Side-chain swaps in a minibinder against MsrB

The target was peptide methionine sulfoxide reductase MsrB.

Target sequence: MAVGDSRAVGDSGAAEVTKTEDEWREQLSPEQYEVLRRKGTEAPFTGKYVYNKDTGMYRCAGCGADLFRSDTKFESGTGWPSFTEPAIAEAVETHTDTSHGMVRTEVLCRRCGGHLGHVFPDGPGPNGLRYCINSCSLEFDPST

Starting binder sequence: GIQEQIAAIEVKMGEAQVMIVKVWLKKMKYQRKIRFYEKSPSKEAARMIAKNEVEEEFFSVALDMVNDYQGQLKKRRYELRAQ

This is the structural model for those sequences.
Amino acid sequence: MAVGDSRAVGDSGAAEVTKTEDEWREQLSPEQYEVLRRKGTEAPFTGKYVYNKDTGMYRCAGCGADLFRSDTKFESGTGWPSFTEPAIAEAVETHTDTSHGMVRTEVLCRRCGGHLGHVFPDGPGPNGLRYCINSCSLEFDPST
Amino acid sequence: GIQEQIAAIEVKMGEAQVMIVKVWLKKMKYQRKIRFYEKSPSKEAARMIAKNEVEEEFFSVALDMVNDYQGQLKKRRYELRAQ
């Protein structure tokens, strides 16, 4: 039984999306699957959204949830798309690991658990954050 | 002076970009080995996967370190330009 939807939690966040890994492999390209489900990192400077400046919404390539707005995107020079904040705070989940002598904070899509990238405390905006996100984890929806 | 400090930071940013690519390539070397062994499961393949997962994780951490370093350099350059 695939259970990815709960109407009762609309006020507290988006419904959870749950699929088998085989279902994800069928839906996603090999490159998307590697990033979203296997926590891979796309090649720096090659992602389709690294230099995208169009107006619109960046959505999770796995589940379609709104993740980042174009007006929070900035040029970081790091080789991956960068954003100052998610579209709403509840769009992403973070997971902090200090086991390797540095602080590593993974960013996931809250709705489907897909790996997006990492967040760093070196951003240019008032919150000081830089969400460093794989293009393969995103699908851009331009404004009409 | 401030301009000399900015120029030094920009050299380091270029070096960090090169290092990001080099570390990413090392990470992918071990990821490809893991995917190779996943195609034919066995006890020996499981051992090889575990061995290569240690190396792949090491380079994943290294990549995050270089990414963080480059972000700090860019932040420092911004601060100097604002003076």

The structures and binding effects described here, however plausible, were computed rather than measured.

According to the structural model, Q31A greatly decreased binding to the target. In the binder's first helix, Q31 had rested against target E34 and hydrogen-bonded to it. Alanine has neither the reach nor the polar group to do this, and the variant could not be placed reliably on the target. The starting design remained the template, the best design so far and the basis for the next swap.

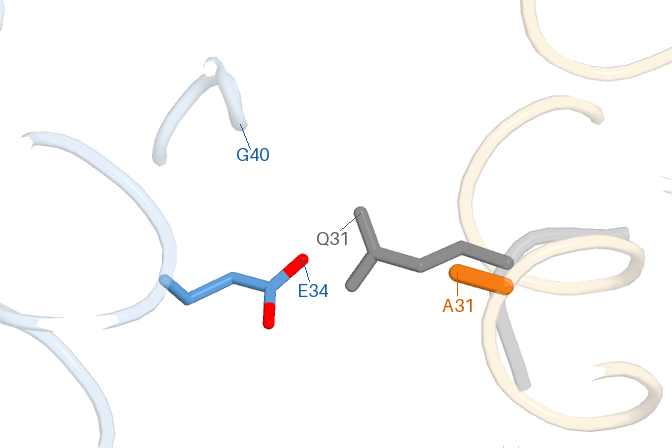
Q31A overlaid on the template's pose near target E34 and G40, with the old side chain gray, the new one orange and target residues blue. Here and below, any dashes link polar atoms that lie close in one sampled model; the text counts only contacts that most of the models share.

Under V61H, predicted affinity went down sharply. V61, in the binder's second helix, had packed against target H100 and R104, whereas the variant had no dependable bound structure. A larger, more polar ring may have fitted poorly where the compact valine had sat.

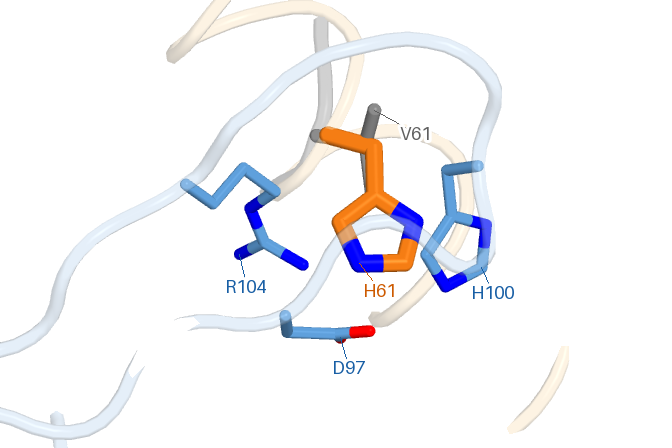
V61H overlaid on the template's pose, with target D97, H100 and R104.

Modelled binding under D68L was greatly improved. In the second helix, D68 had touched target F120 while holding its negative charge close to that of target D122. Leucine kept the F120 contact and added target M102 and P121. Relief of repulsion and better nonpolar packing probably outweighed losses elsewhere, which included hydrogen bonds from binder K27 to target T41 and from binder K74 to the backbone of target S76. This variant became the template.

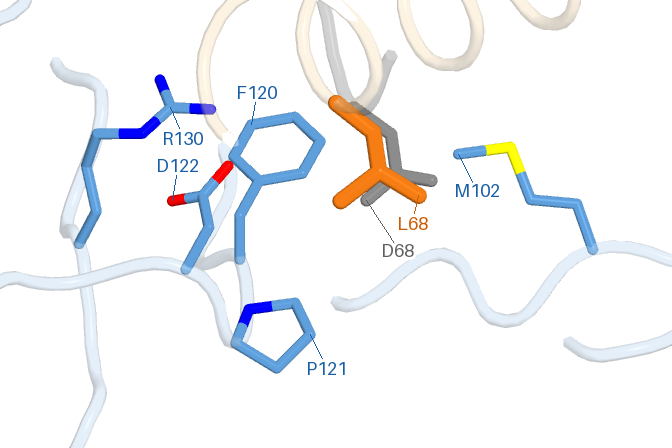
D68L among target M102, F120, P121, D122 and R130.

Per the model, binding after W24H moved steeply downward relative to the template. W24, in the first helix, had lain along target T41, E42, A43 and P44, hydrogen-bonding to the backbone of T41 and E42. With histidine, no convincing complex emerged. Its ring can also donate a hydrogen bond, but was presumably too small to cover this loop.

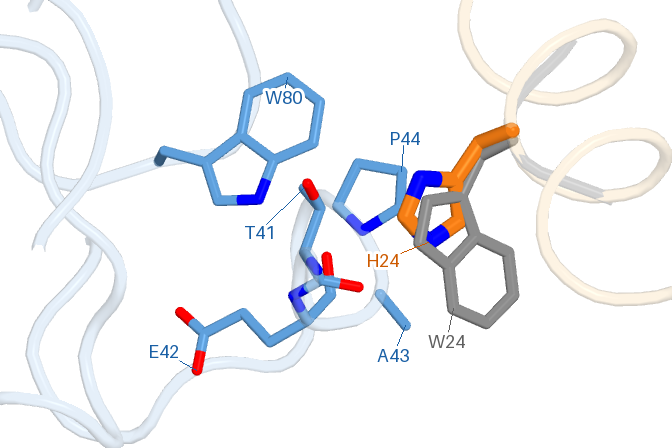
W24H overlaid on the template's pose, with target T41 to P44 and W80.

It seemed that G71N left predicted affinity much lower. G71, in the second helix, had only grazed target D122 and R130. Asparagine packed against both and hydrogen-bonded to D122. However, binder Q17 and N67 lost backbone-mediated hydrogen bonds with target G77 and R130, respectively, and binder L68 lost target P121. Making room for a side chain here may have disturbed more valuable contacts.

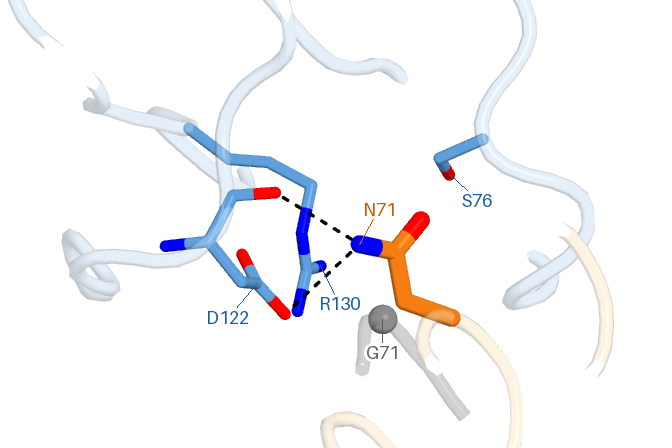
G71N with target S76, D122 and R130.

For variant W24V, computed affinity was far lower than the template's, and the binder's position was uncertain. Valine is hydrophobic, but offers neither the broad face nor the hydrogen-bond donor that tryptophan had presented to the target's T41 to P44 loop. Nonpolar character alone was apparently insufficient.

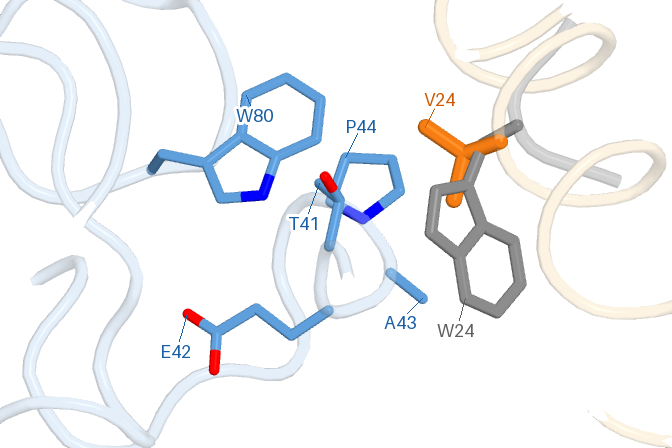
W24V with target T41 to P44 and W80.

According to the model, N67P left binding essentially unaffected. N67, in the second helix, had contacted target T78 and F120 and hydrogen-bonded to target R130. Proline kept only T78. Nearby contacts shifted both ways: binder D64 gained target F120, for example, while binder L68 lost target M102 and P121. Since proline also tends to strain helices, the contacts did not readily explain this tolerance. The template kept N67.

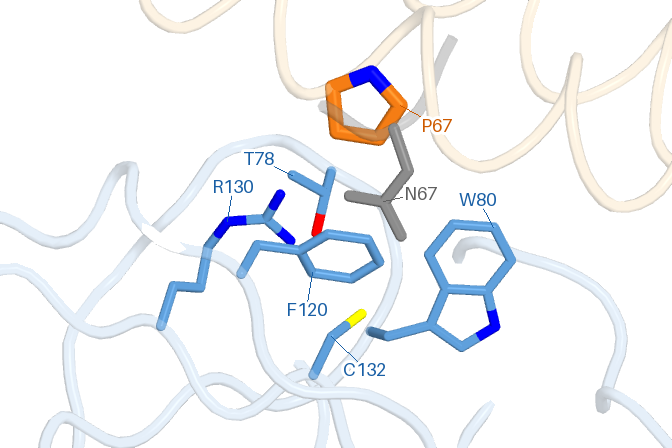
N67P with target T78, W80, F120, R130 and C132.

Under R35K, predicted affinity fell a long way. R35, in the first helix, had formed a salt bridge with target E34, despite the nearby positive charge of target R38. Lysine preserved the charge, yet gave no trustworthy bound arrangement. Arginine's longer reach and flat, hydrogen-bonding tip may therefore have mattered.

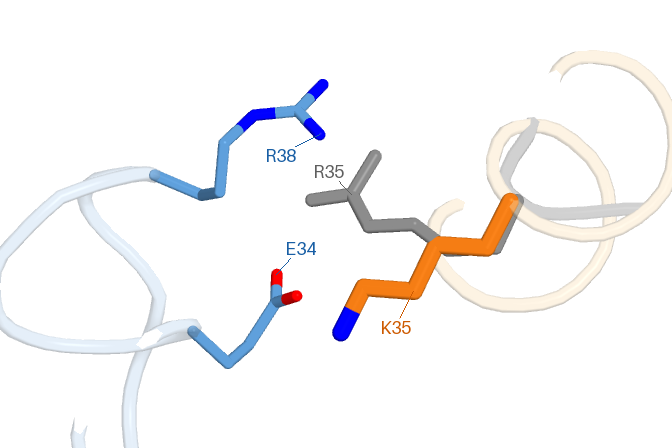
R35K overlaid on the template's pose, with target E34 and R38.

Modelled binding under N67H was severely impaired. Asparagine had fitted among target T78, F120 and R130, but with histidine the binder could not be positioned with any certainty. Because proline had given up the R130 hydrogen bonds at little apparent cost, crowding by the ring was the likelier cause.

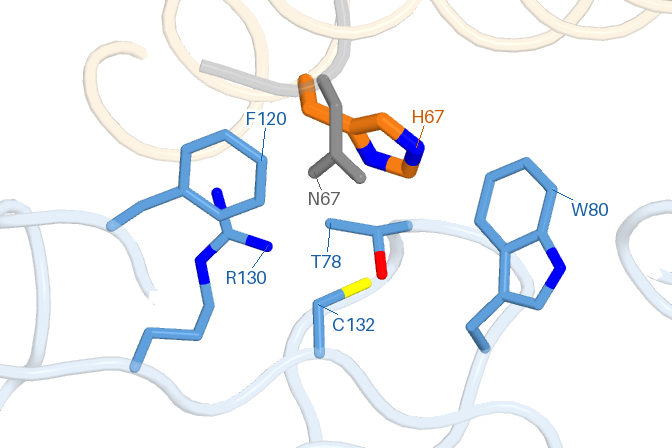
N67H with target T78, W80, F120, R130 and C132.

Per the model, binding after N67W moved far below that of the template, again without a reliable complex. Tryptophan offered more surface for packing against target F120, but probably could not fit. Together, the swaps at binder position 67 suggested a site limited to small residues.

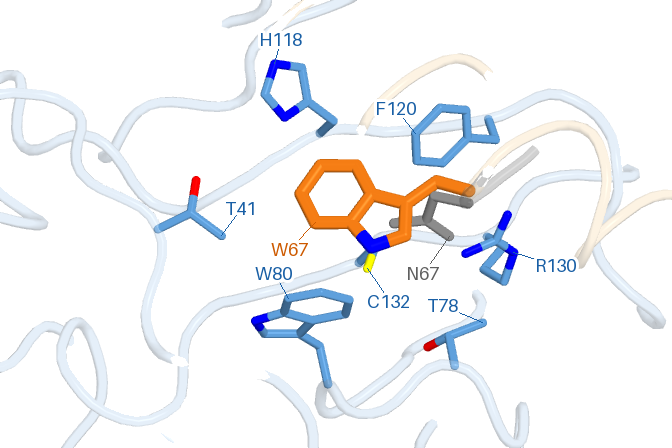
N67W with target residues including T78, W80, H118, F120 and R130.

It appeared that V21Y left predicted affinity about where it was. In the first helix, valine had touched target F45, whereas tyrosine leaned on the adjacent P44. This looked like a roughly even trade of packing partners, and V21 was retained.

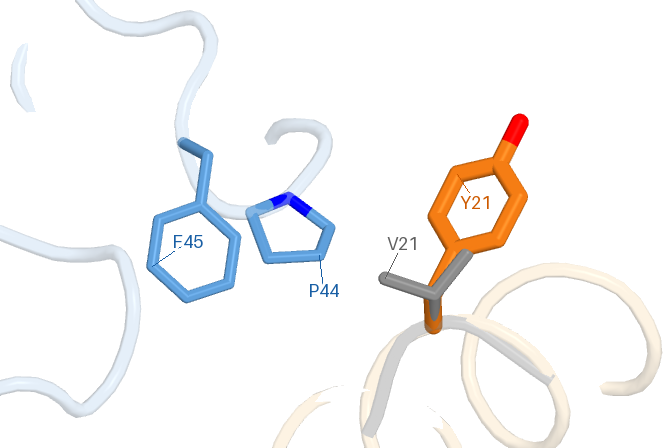
V21Y beside target P44 and F45.

For variant Q70H, computed affinity was higher than the template's. At this second-helix position, histidine reproduced glutamine's hydrogen bond to the backbone of target G77 and its packing against G77 and T78. Elsewhere, binder D64 gained contact with target F120, and binder L68 with target D122. The direct contacts did not explain the gain, although a less flexible side chain may have held them more readily. H70 joined L68 in the template.

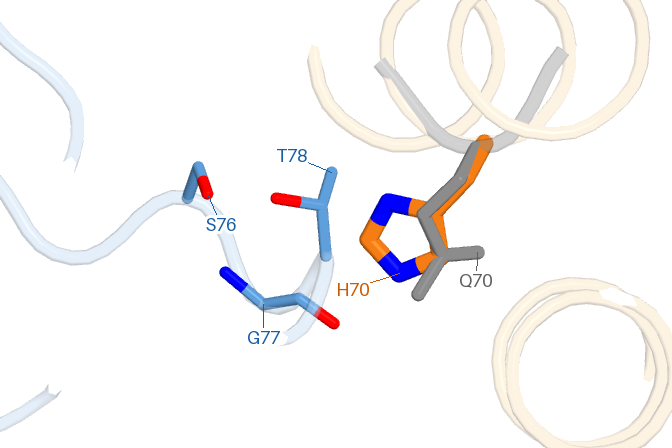
Q70H beside target S76, G77 and T78.

According to the model, S60M made little difference to binding. Serine, in the second helix, had hydrogen-bonded to target R104, while methionine merely brushed target K39 and R104. That bond seemed dispensable, perhaps because binder E57 and D64 already formed salt bridges with R104. The swap was not kept.

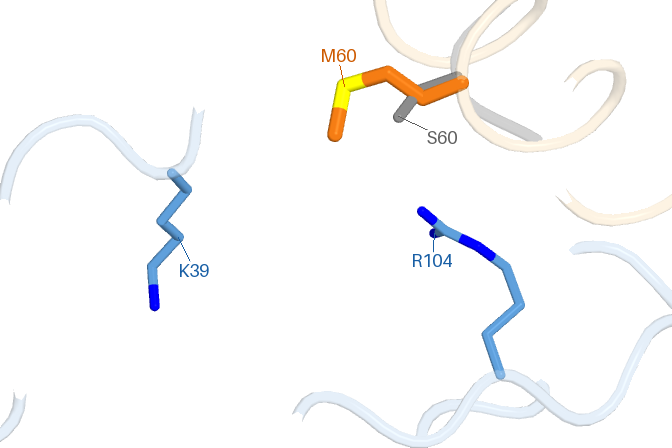
S60M near target K39 and R104.

Under K74W, predicted affinity went up. Lysine, late in the second helix, had touched target S76 and hydrogen-bonded to the backbone of target E75. Tryptophan preserved both interactions and also reached target F74 and P124, while binder Y78 gained contact with P124 too. The broad ring plausibly buried more nonpolar surface across these loops, outweighing some packing lost at binder D64, N67 and L68. W74 was carried into the template.

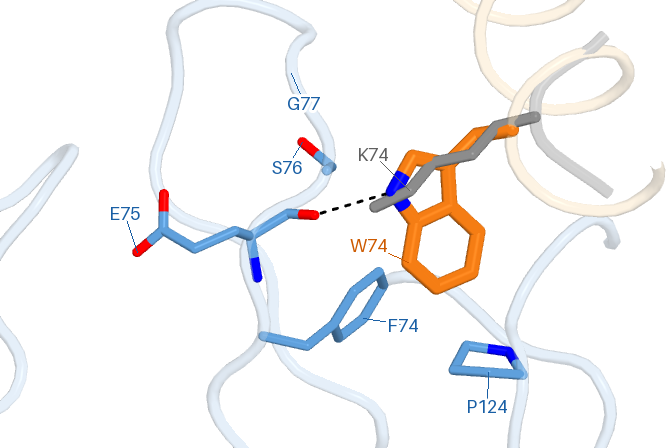
K74W with target F74, E75, S76, G77 and P124.

Modelled binding under W74F was preserved. The binder's new phenylalanine lost the hydrogen bond to target E75 but packed against target F74, E75, S76 and P124. Aromatic packing thus seemed to matter more here than that bond. With no clear gain, the template kept tryptophan.

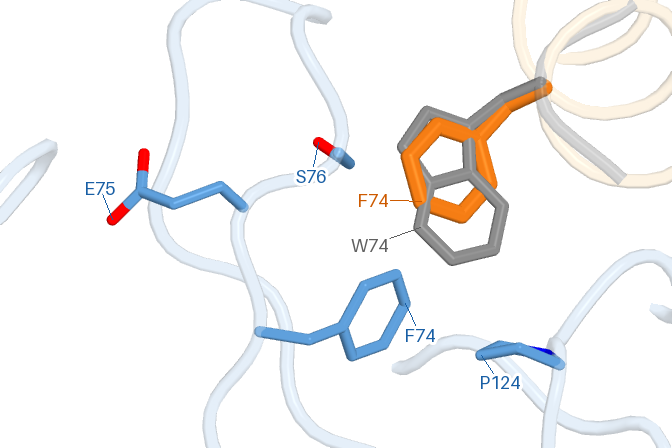
Binder swap W74F with target F74, E75, S76 and P124.

Per the model, binding after M19R moved neither up nor down appreciably. Neither side chain at this first-helix position made lasting contact with the target, which probably explained why the added charge was tolerated. M19 stayed.

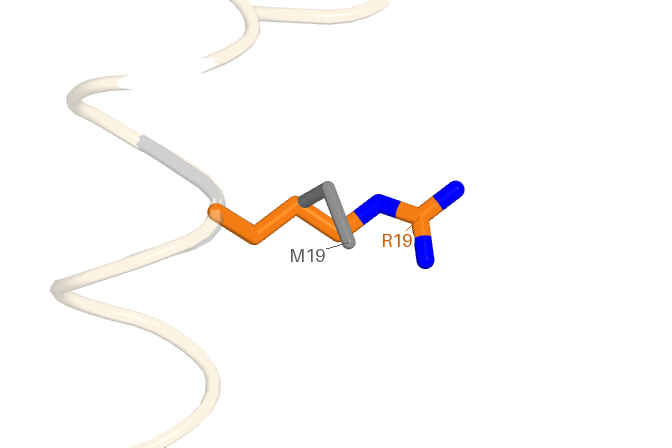
M19R, with no target residue close enough to be drawn.

It seemed that I20V left predicted affinity much as it was. Valine, one carbon smaller, packed against target P44 and W80 as isoleucine had. Either branched hydrophobic residue apparently served at this first-helix position, and I20 was retained.

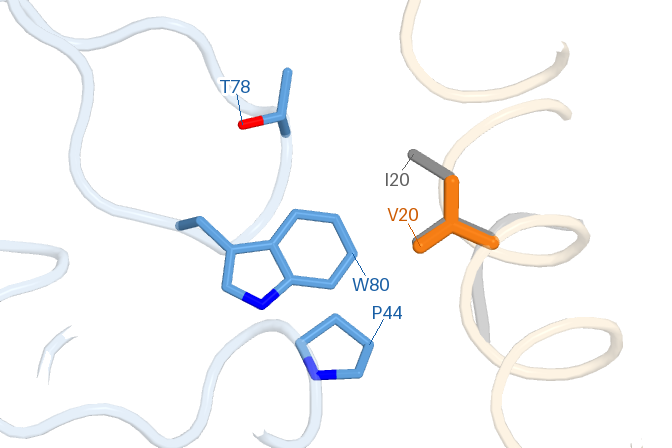
I20V with target P44, T78 and W80.

For variant W24L, computed affinity was lower than the template's. Leucine still touched target T41, A43 and P44, but lost E42 and the backbone hydrogen bonds. Binder I20 and V21 also lost their contacts with target P44 and F45, respectively, and gains such as a hydrogen bond from binder K27 to target T41 evidently did not compensate. As with histidine and valine, the likely shortfall was the absence of tryptophan's combined breadth and hydrogen bonding.

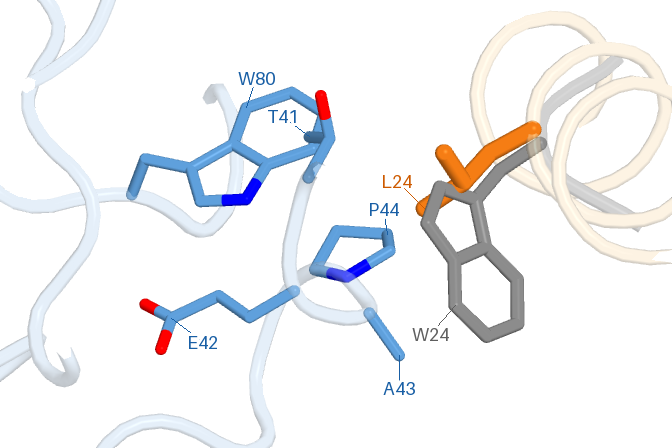
W24L with target T41 to P44 and W80.

The best design overall was D68L+Q70H+K74W, which had a confidently modelled interface and was predicted to bind far better than the starting design.

Final binder sequence: GIQEQIAAIEVKMGEAQVMIVKVWLKKMKYQRKIRFYEKSPSKEAARMIAKNEVEEEFFSVALDMVNLYHGQLWKRRYELRAQ

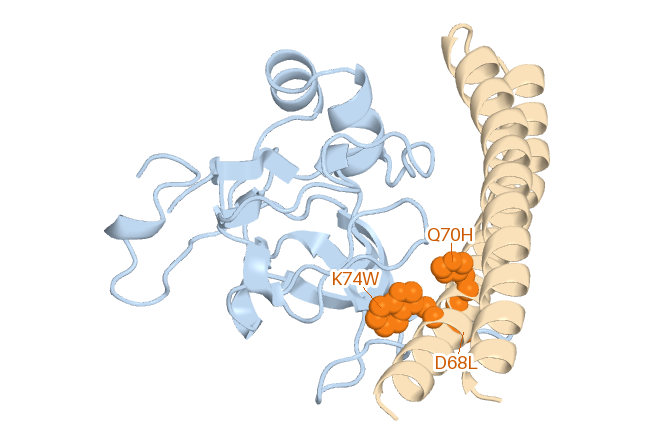
The final complex, with the target pale blue, the binder pale orange and the side chains changed by D68L+Q70H+K74W as orange spheres.

In the binder's first helix, the predictions favored tryptophan at 24 along the target's T41 to P44 loop, glutamine at 31 and arginine at 35 against target E34, and a branched hydrophobic residue at 20. In the second helix, they favored compact valine at 61, a small residue at 67, nonpolar leucine at 68 against target M102, F120 and P121, histidine at 70 beside target G77, and an aromatic ring at 74 reaching target F74 and P124. Salt bridges from binder E38 to target R38, and from binder E57 and D64 to target R104, persisted but were not tested. The predictions argued against shrinking binder W24, shortening the partners of target E34, placing an acid at 68 near target D122, introducing bulky aromatic rings at 61 or 67, and replacing glycine 71 with asparagine.